Shaping an antibody against the RNase III domain of Rickettsia felis

How does an antibody grip a surface where oily side chains lie among acids, bases and histidines? Covering a hydrophobic group is usually favorable, but a polar group that loses its water needs a new partner. That is the problem posed by this site on the RNase III domain of ribonuclease 3 from Rickettsia felis.

The target sequence: FEKLEKLLGYSFKNKELLIEALSHPSLRQHHEYKDDKDYERLEFLGDAVLNLVVTEILFKNFANYNEGNLAKIRSYLVCKETICVVGTKLTLKDYIIMTHGEEVAGGRDNPNNIENATEALIAAIYLDSN

The starting antibody Fv: VH: QVQLQESGPGLVKPSETLSLTCTVSGFSISKYELHWVRQAPGKGLEWLGVIYSDGNTYYNTPFTSRLTISVDTSKNQFSLKLSSVTAADTAVYYCARESWRALDHWGQGTLVTVSS VL: EIVLTQSPDFQSVTPKEKVTITCRASQSVTFILHWYQQKPDQSPKLLIKHAAILASGIPSRFSGSGSGTDFTLTINSLEAEDAATYYCQQNRNRPATFGQGTKLEIK

Predicted structure:
């Protein structure tokens, strides 16, 4: 965990949240969710957290901009391409846990998987840090 | 309850085919990756191979010409066949289930002795 | 093929002592490294998954750490029932591989 946490600039108190954020939905083959979770629910939360945090930063730091300009900047900052670039810089493709079938299908290079894991990771940091 | 149990002959003659069956309960065999692992007496664990949920297999390099792993979903069973056995194939054979990349449940193991 | 090297091969220890077992991988396995306990005449049992996560039903005296190539299994306050052989296993790359094992005996 140490290398990834250093890249993030955050050390998890609950390492299971980090594992959950990196767990691709292909792993849900056995239908038991009690002890093991894929990243889909964290991704859902992470989208909301990202929008809130970016909105707050823009509101506080660009007081001279009207709402329309702030909305355009926010849309650019939280778009799928931007999130995928962030996830690529964090080298997340190497850390995503997936089944052999997903890996052979090219899952580690799939931009959707990188973007989804990045959003899930945002939610995991949010929950772990409160 | 998740359970795996190996079955088959405990004695096999040299040059013949070792054949084992793993019967599982408590989960659908078609939804998991299923492994065979063996352990020679007094030795460590040796990974033999895996069958994926799509029916594809991967065999450890020393066994690629001799090993066949297959599945019968209607019986909730998967099988190992190892051809042309020698005394070096004497071992306890385990079946195991992979969940989230870990072997979370193992059978109790069955000793197979290769002897003339 | 990824080779896993455990250290030590064997250790005789007194109850209630802290035990540390290491596993070194020949190339990065990220955190797809697991620890198994095998008691005499028993099948292996999953102890630690993903380097650091205790498997269900495993006592809290067991812990794991590490990532990439260097991993550690720790047993705090060893108990007599912990006499066993311990194996690390990577399942990041095919073929999956095991370490050679570490045998713990109790004095």
């Amino acid at each position: 965990f140490e290398k990834l946490e250093k890249l993030l600039g955050y050390s998890f108190k609950n390492k299971e949240l980090l594992i959950e954020a990196l767990s691709h939905p292909s792993l849900r083959q056995h239908h038991e969710y009690k002890d093991d979770k894929d990243y889909e629910r964290l991704e859902f939360l992470g989208d909301a957290v990202l929008n809130l945090v970016v909105t707050e930063i823009l509101f506080k730091n660009f007081a001279n901009y009207n709402e329309g300009n702030l909305a355009k900047i926010r849309s650019y900052l939280v778009c799928k391409e931007t999130i995928c670039v962030v996830g690529t810089k964090l080298t997340l493709k190497d850390y995503i846990i997936m089944t052999h079938g997903e890996e052979v299908a090219g899952g580690r290079d799939n931009p959707n998987n990188i973007e989804n894991a990045t959003e899930a990771l945002i939610a995991a940091i949010y929950l772990d840090s409160n | 309850q998740v359970q795996l149990q190996e079955s088959g002959p405990g004695l096999v003659k040299p040059s013949e085919t070792l054949s084992l069956t793993c019967t599982v309960s408590g989960f659908s065999i078609s939804k998991y990756e299923l492994h065979w692992v063996r352990q020679a007496p007094g030795k460590g664990l040796e990974w033999l191979g895996v069958i994926y949920s799509d029916g594809n297999t991967y065999y450890n390099t020393p066994f690629t010409s001799r090993l066949t792993i297959s599945v019968d979903t209607s019986k909730n069973q998967f099988s190992l066949k190892l051809s042309s056995v020698t005394a070096a194939d004497t071992a306890v054979y385990y079946c195991a289930r992979e969940s989230w990349r870990a072997l979370d449940h193992w059978g109790q193991g069955t000793l197979v002795t290769v002897s003339s | 093929e990824i080779v896993l090297t455990q250290s030590p091969d064997f250790q005789s220890v007194t109850p209630k002592e802290k035990v540390t077992i290491t596993c070194r991988a020949s190339q990065s396995v990220t955190f797809i490294l697991h620890w198994y306990q095998q008691k005499p005449d028993q099948s292996p049992k999953l102890l630690i998954k993903h380097a650091a996560i205790l498997a269900s039903g495993i006592p809290s005296r067991f812990s794991g750490s590490g990532s990439g190539t260097d991993f550690t299994l720790t047993i705090n306050s060893l108990e007599a029932e912990d006499a066993a052989t311990y194996y690390c296993q990577q399942n990041r790359n095919r073929p999956a591989t095991f370490g050679q094992g570490t045998k713990l005996e109790i004095k």

All structures here are predicted, and each effect comes from comparing computed interfaces, not from measurement. Antibody residues are marked VH or VL and numbered sequentially along each chain. Each design is made from the parent, the best design so far, and its mutations carry forward only if it outperforms that parent.

At the start, VL F31 rests against target F1, I19, L22 and Y95. VH W100 lies across target S23, L27 and D36 through D38, while VH R101 hydrogen-bonds to the backbone of target M98 and forms a salt bridge with target E103.

What happens with VH E33D, VH W100Q and VL N91D? The combination is predicted to impair binding. In the parent, VH E33 only grazes the target and VL N91 has no lasting contact, whereas the tryptophan supplies broad packing and a hydrogen bond to the backbone of target L27. Losing that ring is a plausible cause, but the design has no reliable bound structure to check.

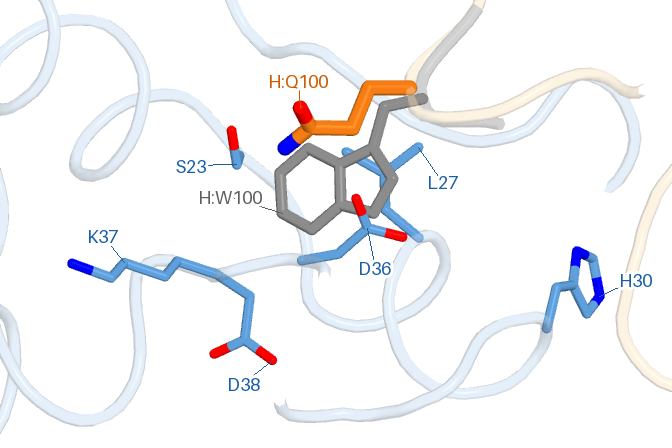
VH W100Q, with the old side chain in gray, the new one in orange, and target residues including S23, L27, D36 and K37 in blue. The close-ups each come from a single predicted structure, whose polar contacts are dashed; the text follows the consensus of the predictions, so the two can differ.

How about VH K31R with VL N91D? Predicted binding is essentially unchanged, so the parent stays. VH R31 packs against target H30, which the lysine only brushed, and hydrogen-bonds to it through its own backbone. VL D91 gains a hydrogen bond to target H100. Meanwhile VL A52 leaves target F1 and VH R101 nears the like-charged target R108, which may offset the gains.

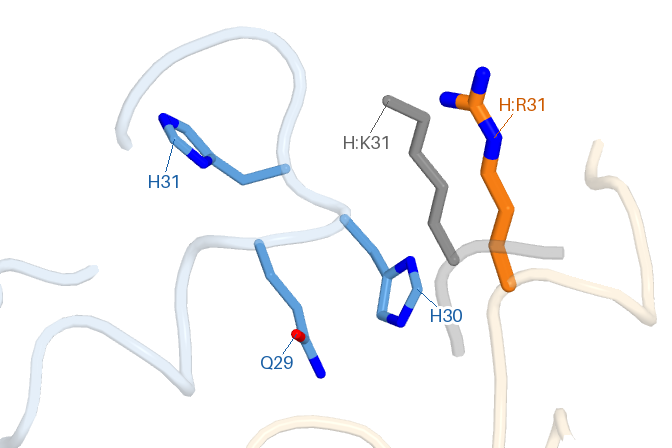
VH K31R beside target Q29, H30 and H31.

What do VH S99T and R101K do? The modelled interaction is about as strong as before, and neither is kept. The lysine gives up arginine's links to target M98 and E103 and settles against target I97. The threonine packs and hydrogen-bonds with target Y33, where serine only skimmed target H30. It looks like an even trade.

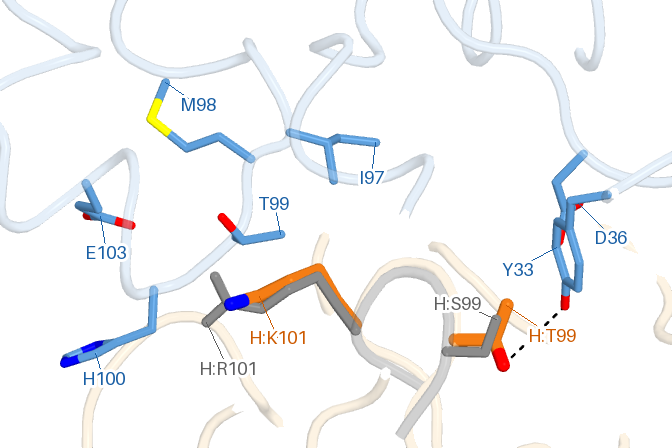
VH R101K and S99T near target Y33, I97, M98 and E103.

Suppose VH K31R is paired with VH W100E? This is predicted to destabilize the complex, and no dependable binding geometry emerges. Because VH K31R was tolerated earlier, suspicion falls on the glutamate, which removes the ring and would put a negative charge near target D36 and D38.

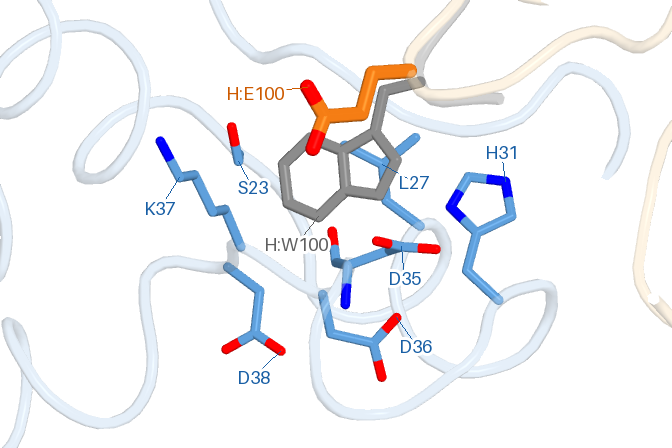
VH W100E with target S23, L27, D36, K37 and D38.

And VH K31R together with VH E33D? The pair is predicted to improve binding, and this design becomes the parent. Where lysine made glancing contact, VH R31 hydrogen-bonds to the backbone of target Q29, and its own backbone bonds to target H30. VL S67 also gains a hydrogen bond to the backbone of target E2. VH D33, like the glutamate, hardly touches the target. The shorter acid may help the loop settle, though neither mutation is tested alone.

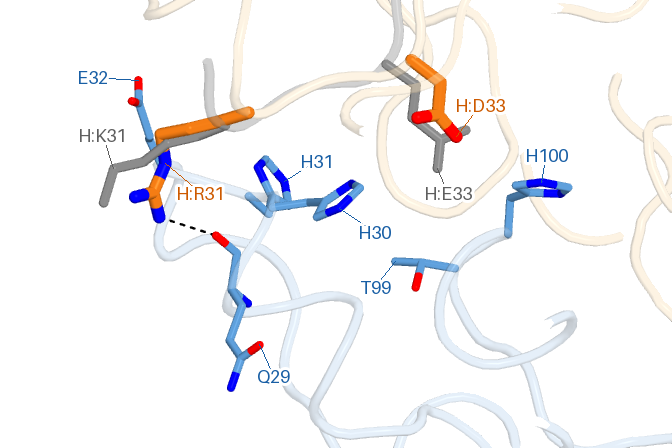
VH K31R and E33D near target Q29, H30, T99 and H100.

What follows from VH Y32K and Y52E plus VL H50Y and R92H? The modelled interaction gets much weaker. In the parent, VH Y32 packs and hydrogen-bonds with target H30 and E32, VH Y52 leans on target H100, and VL R92 bonds to the backbone of target D94, while VL H50 makes only faint contact. Disturbing so much at once may explain the loss, but the new complex is too uncertain to interpret.

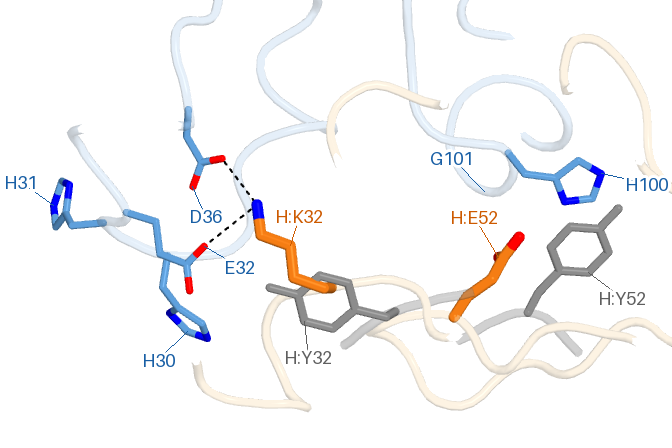
VH Y32K and Y52E with target H30, E32 and H100.

How does this parent respond to VH S99T and W100Q? They are predicted to impair binding severely, leaving no trustworthy bound arrangement. VH S99 has no stable contact to lose, so the likelier cost is the tryptophan's packing against target S23, L27 and the loop around K37. In this setting, glutamine apparently cannot replace it.

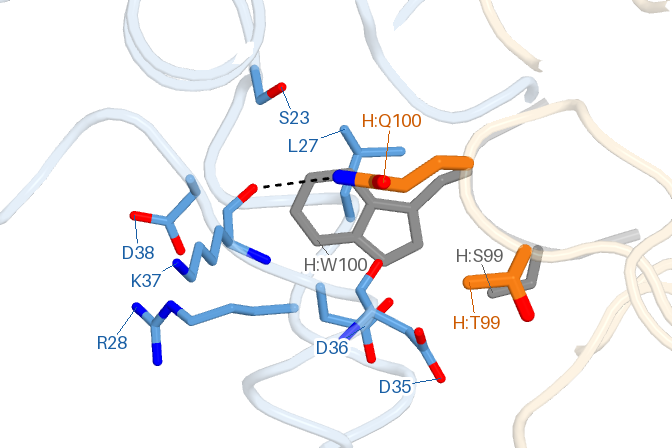
VH W100Q and S99T beside target S23, L27, D36 and K37.

What about VH S28R, Y32N and S99T with VL A52F? These are predicted to destabilize the complex greatly. Of the replaced residues, only VH Y32 is firmly engaged, at target H30 and E32. Its loss may matter, as may added bulk near target F1, but the antibody cannot be placed well enough to tell.

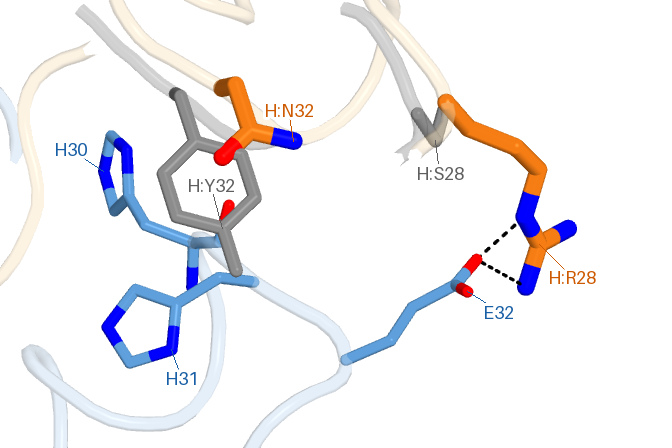
VH Y32N and S28R next to target H30, H31 and E32.

Where do VH S53N, W100H and H105M with VL I53E lead? The modelled interaction gets weaker. The antibody shifts, although the new VH histidine retains some of the tryptophan's packing and hydrogen-bonds to target L27 and D36. VL I53 had packed against target K15, E16 and I19, whereas the glutamate keeps only E16, a like charge that probably repels it. VH positions 53 and 105 make little or no contact either way.

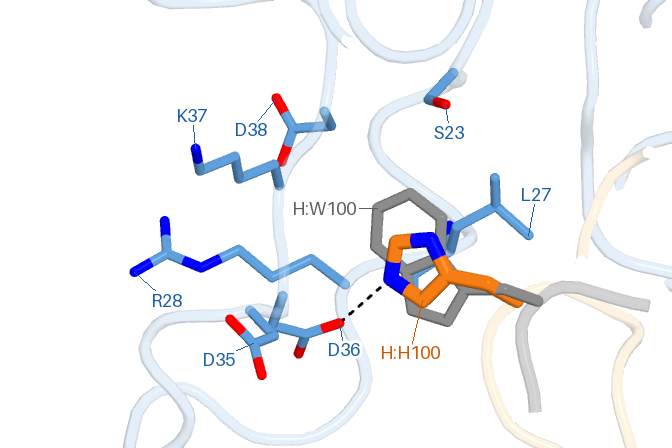
VH W100H among target S23, L27, D36 and K37.

What is the effect of VH Y52L, VH W100I and VL L54R? Predicted binding holds about level, and the parent is retained. Leucine takes over tyrosine's packing against target H100, and isoleucine finds a smaller footprint on target D36 and I97. VL position 54 stays out of contact. Neither aromatic ring appears indispensable here.

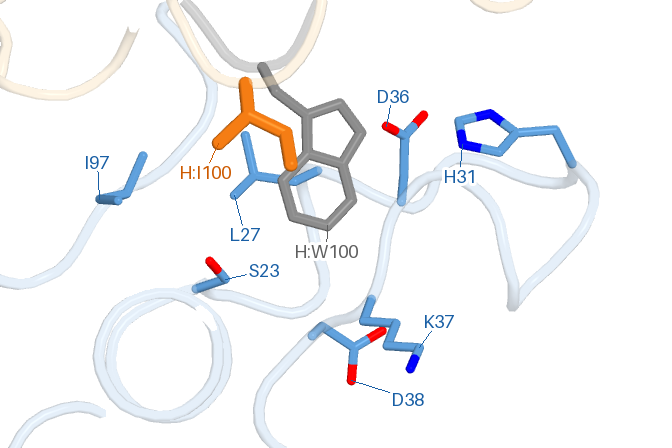
VH W100I with target S23, L27, D36 and I97.

What if VH R31K, W100Y and R101L accompany VL A52S? The set is predicted to impair binding. The antibody docks differently, with VH K31 leaving target Q29 and H30 for a salt bridge to D35, VH Y100 reaching target I19, and VL S52 bonding to the backbone of target F1. VH L101 lies against target L27 and cannot reproduce arginine's polar links to target M98 and E103. The new contacts apparently fail to repay the old.

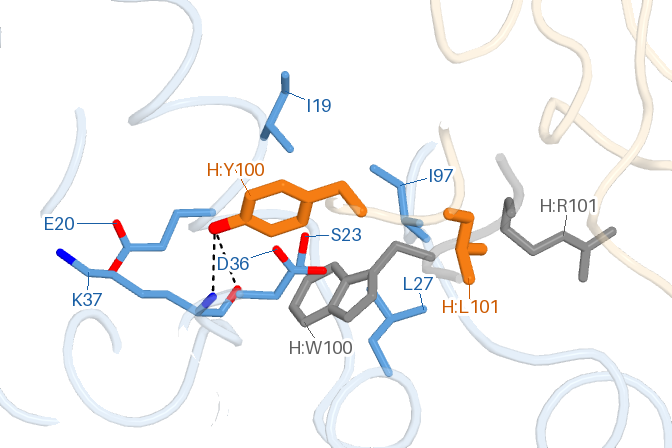
VH W100Y and R101L near target I19, S23, L27, D36 and K37.

How do VH Y32I, R101H and H105F fare with VL I53V? There is no clear change in the modelled interaction, so none carries forward. VH I32 loses tyrosine's hydrogen bonds, VL V53 packs only against target E16, and VH F105 stays clear of the target. VH H101 loses the salt bridge but preserves the bond to the backbone of target M98 and adds packing on I97, which may compensate.

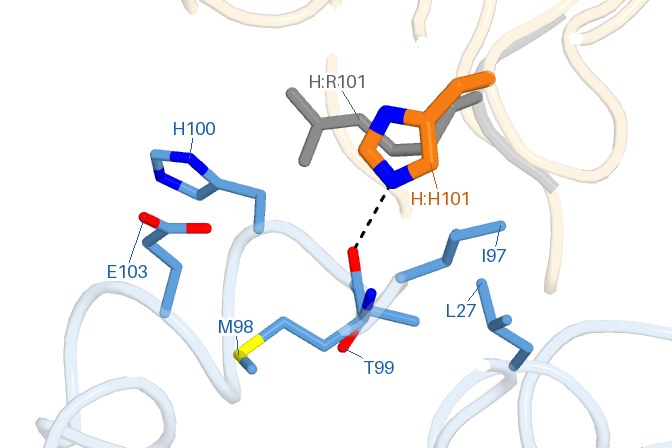
VH R101H beside target I97, M98 and E103.

What comes of VH D33Q and H105W? Together they are predicted to destabilize the complex sharply. In the parent, VH D33 only grazes target H30 and H100, and VH H105 has no persistent contact. With no credible structure for the new complex, the contacts do not explain this result.

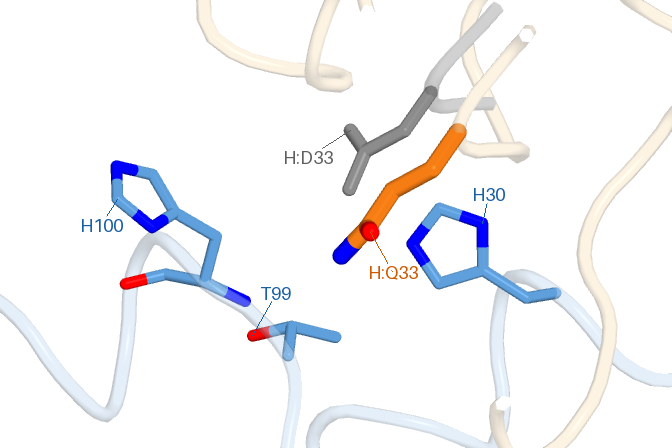
VH D33Q with target H30, T99 and H100.

What about VH Y52S, S99Y and W100R? The modelled interaction gets stronger, making this the new parent. VH R100 exchanges the tryptophan's broad packing for a salt bridge to target E16, contact with I19, and hydrogen bonds to S23 and the K37 backbone. VH Y99 packs and hydrogen-bonds with target D36, which serine did not engage. VH S52 trades packing on target H100 for a bond to the G101 backbone. Although VL K49 loses its salt bridge to target D36, VH Y99 and R100 seem to share out the surface the tryptophan covered.

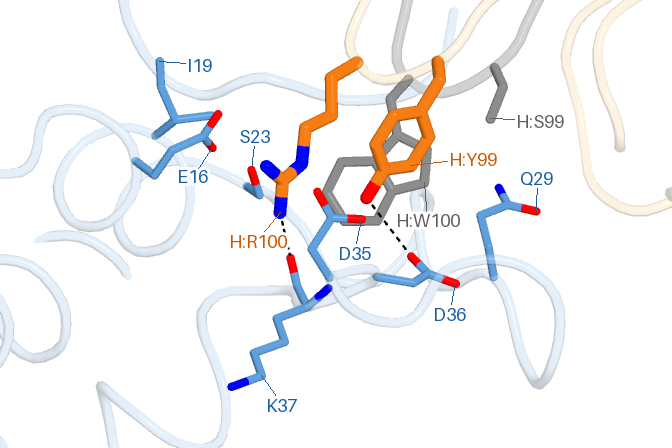
VH W100R and S99Y among target E16, I19, S23, D36 and K37.

What do VH R97Y, R100I and R101N bring? They are predicted to impair binding heavily, and the bound geometry becomes unreliable. In the parent, VH R97 engages target Y33, while VH R100 and R101 pair with target E16 and E103. Removing so much positive charge opposite acidic residues is a reasonable explanation, though no single mutation can be blamed.

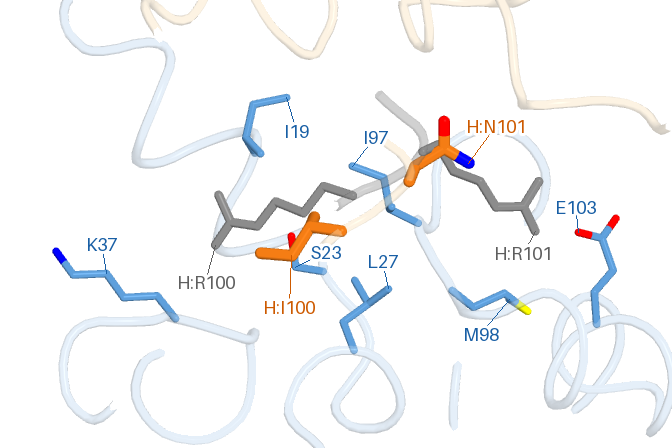
VH R100I and R101N near target I19, S23, M98 and E103.

And VH R100Q and A102I with VL N91D and R94L? This design is predicted to stabilize the complex and becomes the parent. VH Q100 keeps only arginine's hydrogen bond to target S23, and VH position 102 remains out of contact. VL D91 turns a faint touch on target H100 into a hydrogen bond. VL L94 still packs against that histidine, but gives up arginine's hydrogen bond to it and salt bridge to target E103. Less crowding of positive charge may help. Glutamine at VH 100 appeared in earlier losing designs, so its surroundings, perhaps VH Y99, seem to matter.

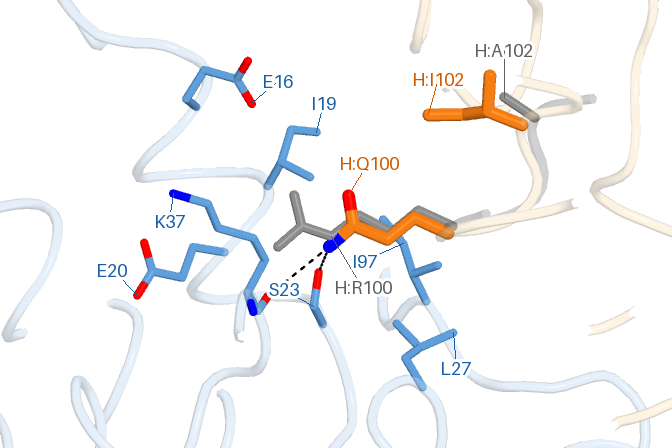
VH R100Q and A102I with target E16, I19, S23 and K37.

What happens with VL T30Y and F31W? The modelled interaction gets weaker, and both are dropped. VL Y30 keeps threonine's packing and adds a hydrogen bond to target D94. VL W31 reaches target L4 and L18 but loses I19, and VL I53 comes away from target K15 and E16. The larger rings may displace their neighbors, outweighing the added contacts.

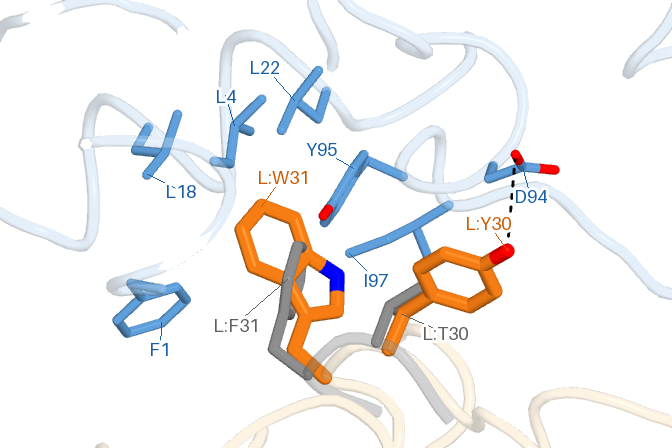
VL F31W and T30Y against target F1, L4, L18, L22, D94 and Y95.

The best design overall therefore carries VH K31R, E33D, Y52S, S99Y, W100Q and A102I, with VL N91D and R94L. It is predicted to bind far better than the start, although confidence in its modelled interface is only moderate.

Its sequence: VH: QVQLQESGPGLVKPSETLSLTCTVSGFSISRYDLHWVRQAPGKGLEWLGVISSDGNTYYNTPFTSRLTISVDTSKNQFSLKLSSVTAADTAVYYCAREYQRILDHWGQGTLVTVSS VL: EIVLTQSPDFQSVTPKEKVTITCRASQSVTFILHWYQQKPDQSPKLLIKHAAILASGIPSRFSGSGSGTDFTLTINSLEAEDAATYYCQQDRNLPATFGQGTKLEIK

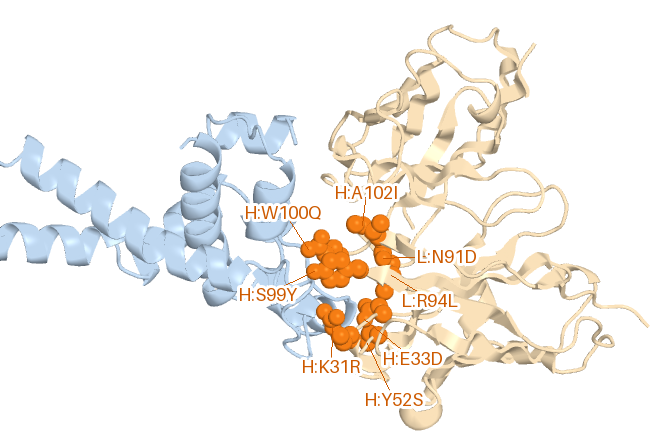
The whole final complex, with the target in pale blue, the antibody in pale orange, and side chains that differ from the start as orange spheres.

For this target, the predictions favor closely fitted hydrophobic side chains over the patch formed by its F1, I19, L22, Y95 and I97, supplied here mainly by VL F31, I32 and I53. Around target H100, they favor acidic hydrogen-bond partners at VH E98 and VL D91, with packing from VH Y58 and VL L94. Arginines at VH 101 and VL 92 reach both the target backbone and its E103, although designs with lysine or histidine at VH 101 hold level.

Near target S23 and K37, the favored options are a hydrophobic residue such as tryptophan or isoleucine at VH 100, or a hydrogen-bonding arginine or glutamine there alongside VH Y99. Near target H30, the predictions prefer VH R31 paired with VH D33. They disfavor designs that place acids opposite target E16 or D36, strip several arginines from the third VH binding loop, or enlarge VL 30 and 31 together. Because every design changes several residues, these preferences are best read as applying to combinations of side chains.